Mutations of an antibody Fv directed at an anti-sigma factor antagonist

The starting design is an antibody Fv that rests, through its VH loops, on a helical face of an anti-sigma factor antagonist from Micrococcales. All structures and binding outcomes described here come from computation, and none has been measured.

Target: MNLDVSTREVGDVTVVAIAGEVDVFSAPALRDEMNRVIAEGRTRLVADLTDVPFLDSTGLGVLVGRLKAVRQQQGELRLVIASDRLLRNFSITGLDKVFRIYPTADKALADLS

Starting design: VH: EVQLVESGGGLVQPGGSLRLSCAASEFPFEIYRLSWVRQAPGKGLEWVSVIDPLDEADYADSVKGRFTISRDSSKNTLYLQMNSLRAEDTAVYYCARLAGYDFFDYWGQGTLVTVSS VL: DIQMTQPPSPLFASVGDRVTITCRASQSISNLLAWYQQKPGKAPKLLIYKASRLLSGVPSRFSGSGSETEFTLTISSLQPDDFATYYCQQSLEFPLTFGQGTKVEIK

Predicted structure:
């Protein structure tokens, strides 16, 4: 599994930085880390996918599940995606109408503050 | 290949109720929007309802307040609860997957609902 | 709501004919239009989306054109398998709406 998931705090926002491929084998690690952050009461989230070269349907499902989880706690989850290939995965499924997607972490954070 | 199989159609009296099911397979059910689209005998297609991955739903005005779309991701099944049925609800009901750009890329074979006294 | 209008059915044609089916929207829908083929007793099948994008596996004799309010589905050389009803659908906004269908019948 070549997935690295790390977190950093910017004010009351938690940025979850993801690096590596997200597939059926690595998606549980992403889910578990985001679950941990949400269980700590951190529900204003930015998932930064800038360093994700590949995201399959399992990875998309994790992101949908985490969006549902934070919305149940009146939180929010925003995505940072710079890659046209990844953006296409969202547009093909229609998930670009479900998620708020930003080209950079700075833009996602500015809109939250 | 994507499969959508509808069931639950039949003959029902005006004012009655019926629940349709759509068993989905061969695609990641929980990340797609899903719809019901109906076709009255010898007539054209009419969009009925849609549900998204957040379980948020929308309805055609003709069925709003009478029909409820829902889903169970653990069973990969979409539902349409139809209440206060009217003769004009008589149609073949299709389960369809809604792709990005809001077109229907996969359809089931349909289930017939007949509302007649 | 956006109304979609197709010409009166049926449209009679022979194998080998160039067949053109039109679809008019009651307001501009940009290129957000899909075409479906439906045969008796079968579900609709998507042919074209975004006015002109052919779905993978659809024969190249099918093409779509148009924008804004006027759209056209063209079958360059009609084959026996193409006798069916064709529906357009606008995908700009809900409620998603379909044309009444144009049935292509053997002359």
């Amino acid at each position: 599994m070549n997935l690295d998931v790390s977190t950093r705090e910017v004010g009351d926002v938690t940025v979850v930085a993801i690096a590596g491929e997200v597939d059926v084998f690595s998606a549980p690690a992403l889910r578990d880390e985001m679950n941990r952050v949400i269980a700590e009461g951190r529900t204003r989230l930015v998932a930064d996918l800038t360093d994700v070269p590949f995201l399959d349907s399992t990875g998309l499902g994790v992101l949908v599940g985490r969006l549902k989880a934070v919305r149940q706690q009146q939180g929010e989850l925003r995505l940072v995606i710079a890659s046209d290939r990844l953006l296409r995965n969202f547009s093909i499924t229609g998930l670009d109408k479900v998620f708020r997607i930003y080209p950079t972490a700075d833009k996602a954070l500015a809109d939250l503050s | 290949e994507v499969q959508l199989v509808e069931s639950g159609g039949g003959l029902v009296q005006p004012g009655g109720s019926l629940r349709l099911s759509c068993a989905a397979s061969e695609f990641p059910f929980e990340i797609y929007r899903l719809s019901w689209v109906r076709q009255a005998p010898g007539k054209g297609l009419e969009w009925v309802s849609v549900i998204d991955p957040l379980d948020e739903a929308d309805y055609a005005d003709s069925v709003k307040g009478r029909f409820t779309i829902s889903r169970d991701s653990s069973k990969n099944t979409l539902y349409l609860q139809m209440n206060s049925l009217r003769a004009e609800d008589t149609a073949v009901y299709y389960c369809a997957r809604l792709a990005g750009y809001d077109f229907f890329d996969y359809w089931g074979q349909g289930t017939l609902v007949t509302v007649s006294s | 709501d956006i109304q979609m209008t197709q010409p009166p059915s049926p449209l009679f044609a022979s194998v080998g004919d160039r067949v053109t089916i039109t679809c008019r929207a009651s307001q501009s829908i940009s290129n957000l239009l899909a075409w479906y083929q439906q045969k008796p007793g079968k579900a609709p099948k998507l042919l074209i989306y975004k006015a002109s994008r052919l779905l993978s596996g659809v024969p190249s004799r099918f093409s779509g054109s148009g924008s804004e309010t006027e759209f056209t589905l063209t079958i360059s050389s009609l084959q026996p398998d193409d006798f069916a009803t064709y529906y357009c659908q606008q995908s700009l906004e809900f409620p998603l709406t379909f044309g009444q269908g144009t049935k292509v019948e053997i002359k």

Numbering is sequential along each chain; binder residues are marked VH or VL, and all others belong to the target. In CDR-H1, VH Pro28, Ile31 and Tyr32 lie against target Ser57, Leu60 and Thr93, respectively. In CDR-H2, VH Leu54 nestles among target Leu67, Lys68 and Val98, while VH Asp55 and Glu56 form salt bridges with target Lys68 and Arg71. In CDR-H3, VH Gly100 makes a backbone hydrogen bond with target Ile92, and VH Asp102 pairs with target Lys97. VH Arg33 and VH Arg71 sit near like charges, target Lys97 and Lys68. This design is the initial running best.

The first candidate carries VH L98F in CDR-H3, where the leucine grazes target Thr93. The predicted effect on binding, judged against the running best, is a large reduction. No reliable pose emerges, so contacts cannot explain the loss, although the rigid ring may disturb the base of the loop.

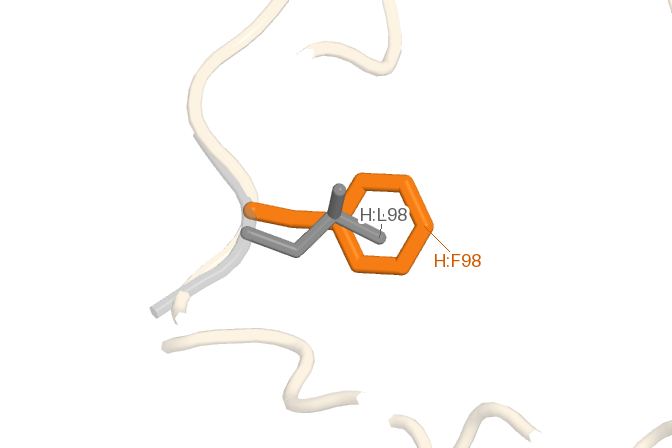
VH L98F, with no target residue near enough to draw; close-ups show old side chains in gray, new ones in orange and target residues in blue. Here and below, any dashes link polar atoms that lie close in one sampled model; a bond that most other predictions lack is treated as absent in the text.

VH Y32V replaces the CDR-H1 tyrosine that rests on target Thr93. If it were made, binding would be expected to weaken. The valine has no stable contact with the target, though VH Ile31 gains one with Val64. A short, branched side chain probably cannot span the distance that the ring covers.

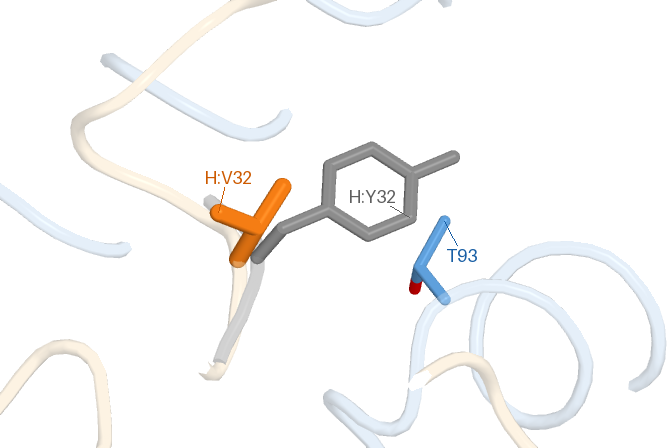
VH Y32V with target Thr93.

The next candidate combines VH Y101S in CDR-H3 with VL R53I in CDR-L2. The tyrosine brushes target Ser91 and Lys97, and the arginine has no lasting contact. With this pair, predicted binding improves, and the candidate becomes the running best. Neither new residue engages the target, but VH Pro53 now meets Leu95. Shedding a bulky ring, or a positive charge while facing a basic surface, might let the Fv settle better; the two contributions cannot be separated.

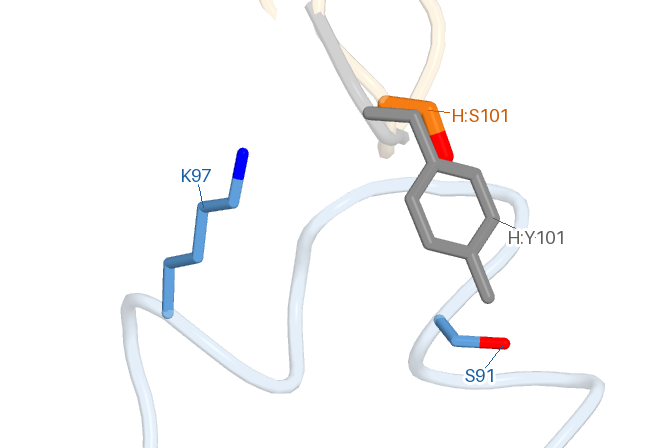
VH Y101S with target Ser91 and Lys97.

VL L55Q alters a CDR-L2 leucine that makes no steady contact with the target. For binding, the mutation is predicted to be beneficial, and it joins the previous pair in the running best. The glutamine also stays off the target, so the contacts leave this gain unexplained.

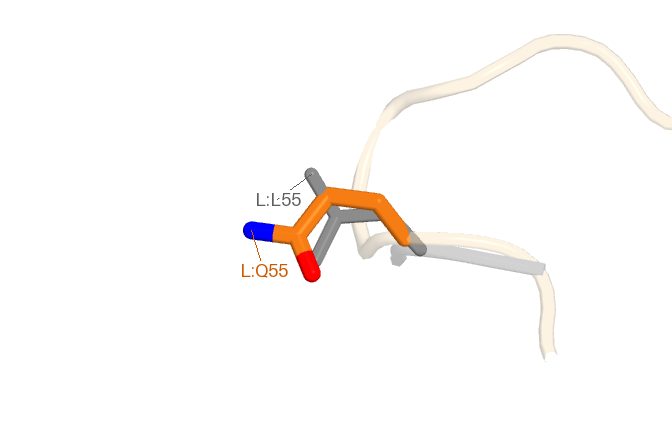
VL L55Q, with no target residue near enough to draw.

VH L34F and VH L54I come together. VH Leu34, in CDR-H1, does not engage the target, whereas VH Leu54 now lies against target Leu67, Lys68, Arg71 and Val98. The computed effect on binding is about neutral, and neither mutation is kept. The phenylalanine makes no contact, the isoleucine keeps all but Arg71, and VH Pro53 reaches Val64. Exchanging aliphatic isomers plausibly preserves most of the fit.

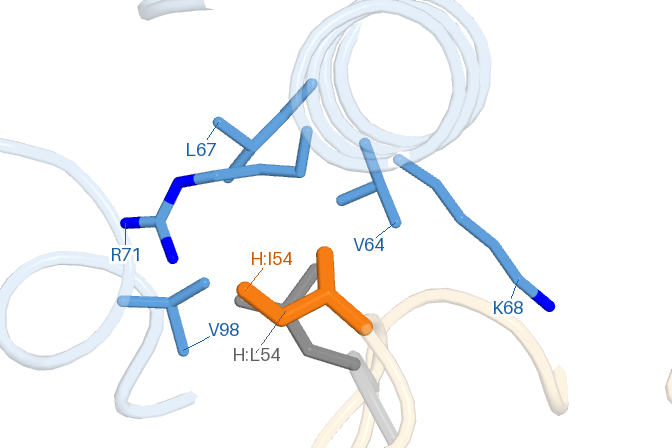
VH L54I with target Val64, Leu67, Lys68, Arg71 and Val98.

VH F103E puts an acid in place of a CDR-H3 phenylalanine that has no stable target contact. If it were made, predicted binding would be essentially unchanged, so the running best stands. The glutamate finds no partner, suggesting that negative charge offers little unless it reaches a basic side chain.

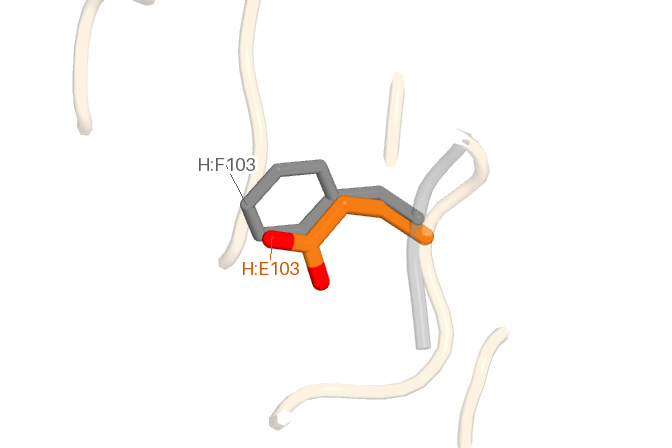
VH F103E, with no target residue near enough to draw.

VH L54I is then tried alone, replacing the leucine set among target Leu67, Lys68, Arg71 and Val98. Modelled binding is largely unaffected, and the leucine stays. The isoleucine retains these partners, while VH Asp52 meets Val98 and VH Pro53 meets Val64. Either isomer seems to suit a patch formed by hydrophobic residues and the nonpolar stems of lysine and arginine.

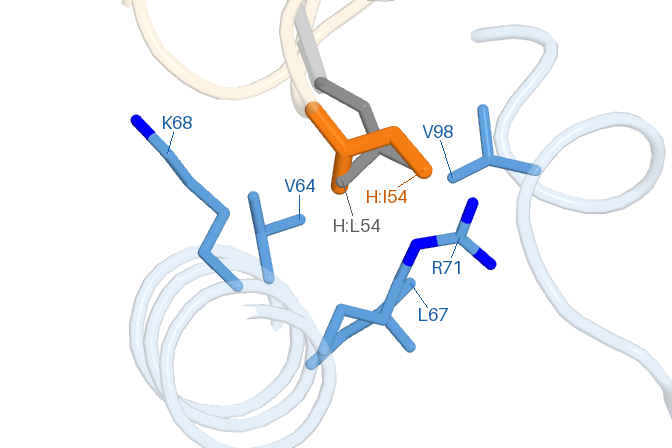
VH L54I with target Val64, Leu67, Lys68, Arg71 and Val98.

Another candidate joins VH P53L to VH L54I, changing both the proline on target Leu95 and the leucine in the adjacent patch. For binding, the pair is predicted to be very harmful. VH Leu53 touches Leu95 and Val98 and hydrogen-bonds through its backbone to Lys68, but VH Ile54 keeps only Leu67. Since VH L54I alone is neutral, VH P53L is implicated, at least in this combination; the branched leucine may push its neighbor out of place.

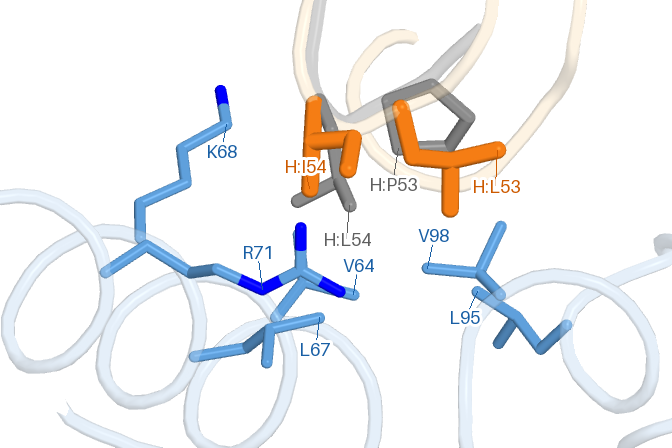
VH P53L and L54I with target Val64, Leu67, Lys68, Arg71, Leu95 and Val98.

VH L54I, at the same patch, is next paired with VH A99G, which trims a CDR-H3 alanine in light contact with target Ile92. The predicted effect is roughly neutral, and the running best is retained. The glycine still skims Ile92, the isoleucine holds Leu67, Lys68 and Val98 but not Arg71, and VH Pro53 gains Val64. The alanine methyl group apparently contributes little.

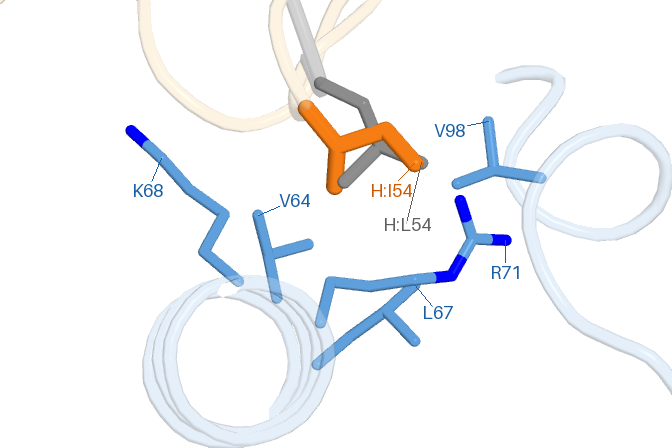
VH L54I with target Val64, Leu67, Lys68, Arg71 and Val98.

VH I31W and VH E56S replace the isoleucine now resting on target Ser57 and Leu60 and the glutamate paired with target Arg71. If both were made, binding would be expected to be severely compromised. The tryptophan spreads over target Leu55, Ser57, Leu60, Asn89, Phe90, Thr93 and Leu95, while the serine makes no contact. The missing salt bridge, strain from the large indole, or both could be responsible.

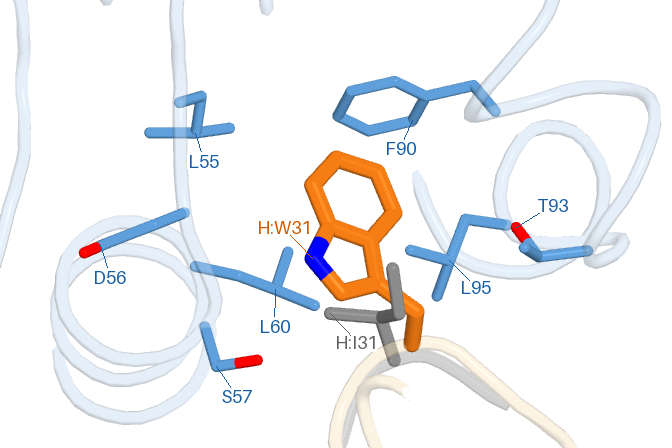
VH I31W, with the old binder overlaid on the new pose, among target Leu55, Asp56, Ser57, Leu60, Phe90, Thr93 and Leu95.

VH L54Y introduces an aromatic ring where the leucine meets target Leu67, Lys68, Arg71 and Val98. Predicted binding suffers badly. The tyrosine keeps the other partners but loses target Arg71, whose salt bridge with VH Glu56 also disappears. The ring is probably too large here and may dislodge the arginine.

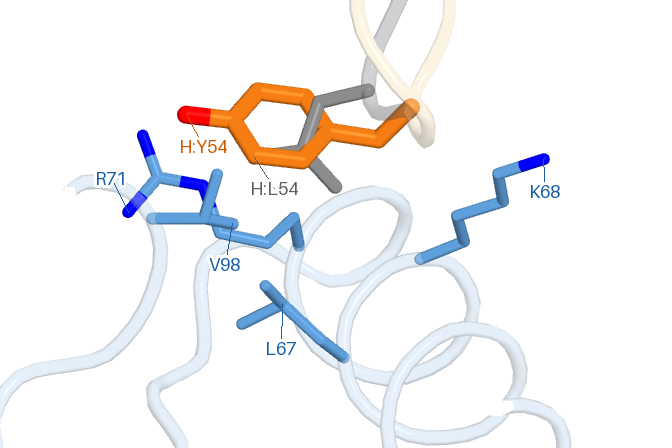
VH L54Y with target Leu67, Lys68, Arg71 and Val98.

VH I31V shortens the side chain on target Ser57 and Leu60, and VH G100H replaces the glycine whose backbone now bonds to target Ile92 and Lys97. Together they are computed to be strongly detrimental. The valine keeps only Leu60. The histidine retains the Ile92 bond and leans on that residue, but the Lys97 bond is gone. Thinner packing or crowding of a close backbone approach could explain the result, and neither mutation is isolated.

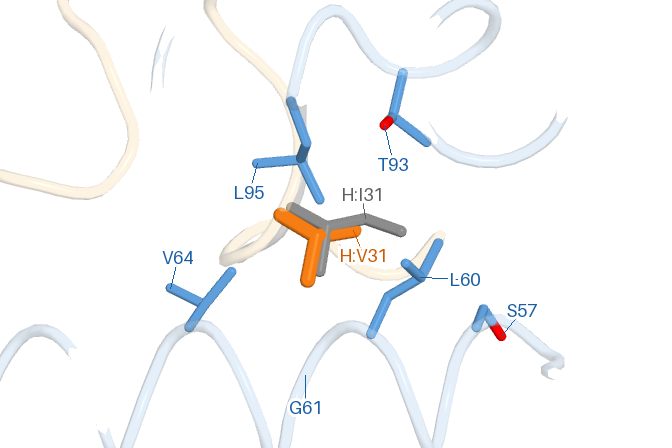
VH I31V with target Ser57, Leu60, Gly61, Val64, Thr93 and Leu95.

VH Y32T substitutes a small polar residue for the tyrosine on target Thr93. The predicted effect on binding is a reduction. As with valine, the Thr93 contact vanishes and VH Ile31 picks up Val64. A hydroxyl on a short side chain does not compensate, which points to the reach and surface of the ring.

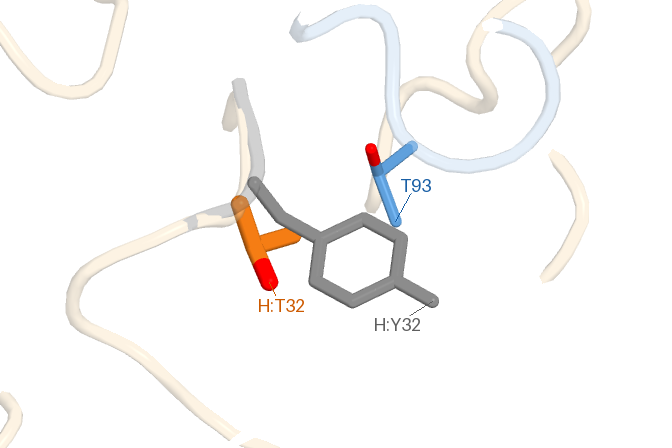
VH Y32T with target Thr93.

VH P53H replaces the CDR-H2 proline that touches target Leu95. If it were made, predicted binding would hardly change, so it is not adopted. The histidine hydrogen-bonds to the Thr93 backbone and lies against Gly94, Leu95 and Val98. Meanwhile, VH Arg33 comes against Lys97, which loses its salt bridge with VH Asp102. Gains and losses may cancel, and proline itself appears dispensable.

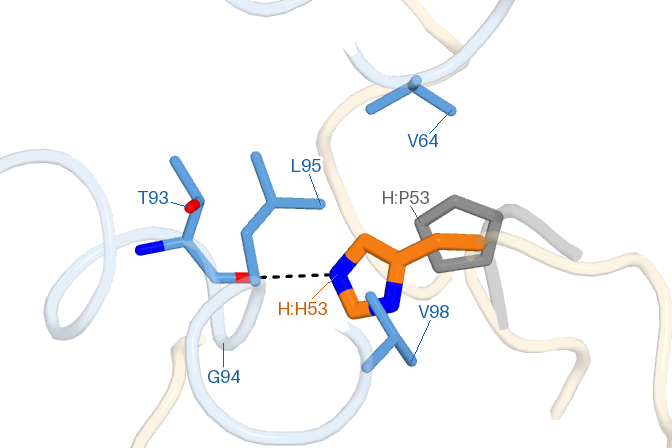
VH P53H with target Val64, Thr93, Gly94, Leu95 and Val98.

VH L54Y is combined with VH D102S, altering the leucine in the patch around target Leu67 and the aspartate paired with target Lys97. For binding, the combination is predicted to be very damaging. No dependable pose is obtained. Because VH L54Y alone brings a large loss, the cost of removing the aspartate remains unknown.

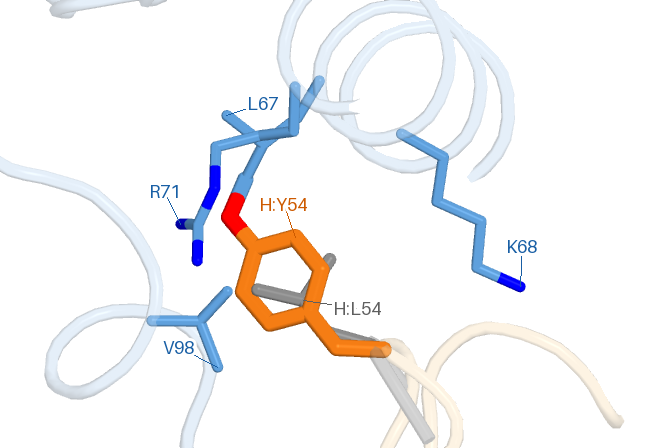
VH L54Y with target Leu67, Lys68, Arg71 and Val98.

The best design overall carries VH Y101S, VL R53I and VL L55Q. It is predicted to bind far better than the start, with a confidently modelled interface, although none of its new side chains steadily contacts the target.

Final design: VH: EVQLVESGGGLVQPGGSLRLSCAASEFPFEIYRLSWVRQAPGKGLEWVSVIDPLDEADYADSVKGRFTISRDSSKNTLYLQMNSLRAEDTAVYYCARLAGSDFFDYWGQGTLVTVSS VL: DIQMTQPPSPLFASVGDRVTITCRASQSISNLLAWYQQKPGKAPKLLIYKASILQSGVPSRFSGSGSETEFTLTISSLQPDDFATYYCQQSLEFPLTFGQGTKVEIK

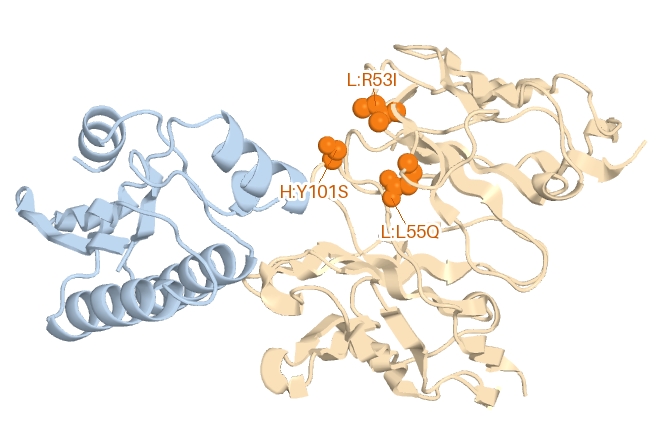
The final complex, with the target in pale blue, the binder in pale orange and side chains that differ from the start as orange spheres.

Against this target, the predictions favor snug nonpolar packing bordered by acids. VH 54 needs a medium aliphatic side chain, leucine or isoleucine, against target Leu67, Lys68 and Val98. VH 32 is best left as tyrosine over Thr93, and VH 53 accepts proline or histidine over Leu95. The best model also keeps VH Pro28 and Ile31 at Ser57 and Leu60, VH Gly100 for backbone bonds to Ile92 and Lys97, and VH Asp55, Glu56 and Asp102 opposite target Lys68, Arg71 and Lys97, though none of these is tested alone.

The predictions disfavor tyrosine at VH 54, phenylalanine at VH 98, short side chains at VH 32, and leucine at VH 53 beside isoleucine at VH 54. The pairs VH I31W with E56S and VH I31V with G100H are also best avoided. Extra contacts do not by themselves improve predicted binding; the gains here come from preserving the VH interface while changing residues at or beyond its edge.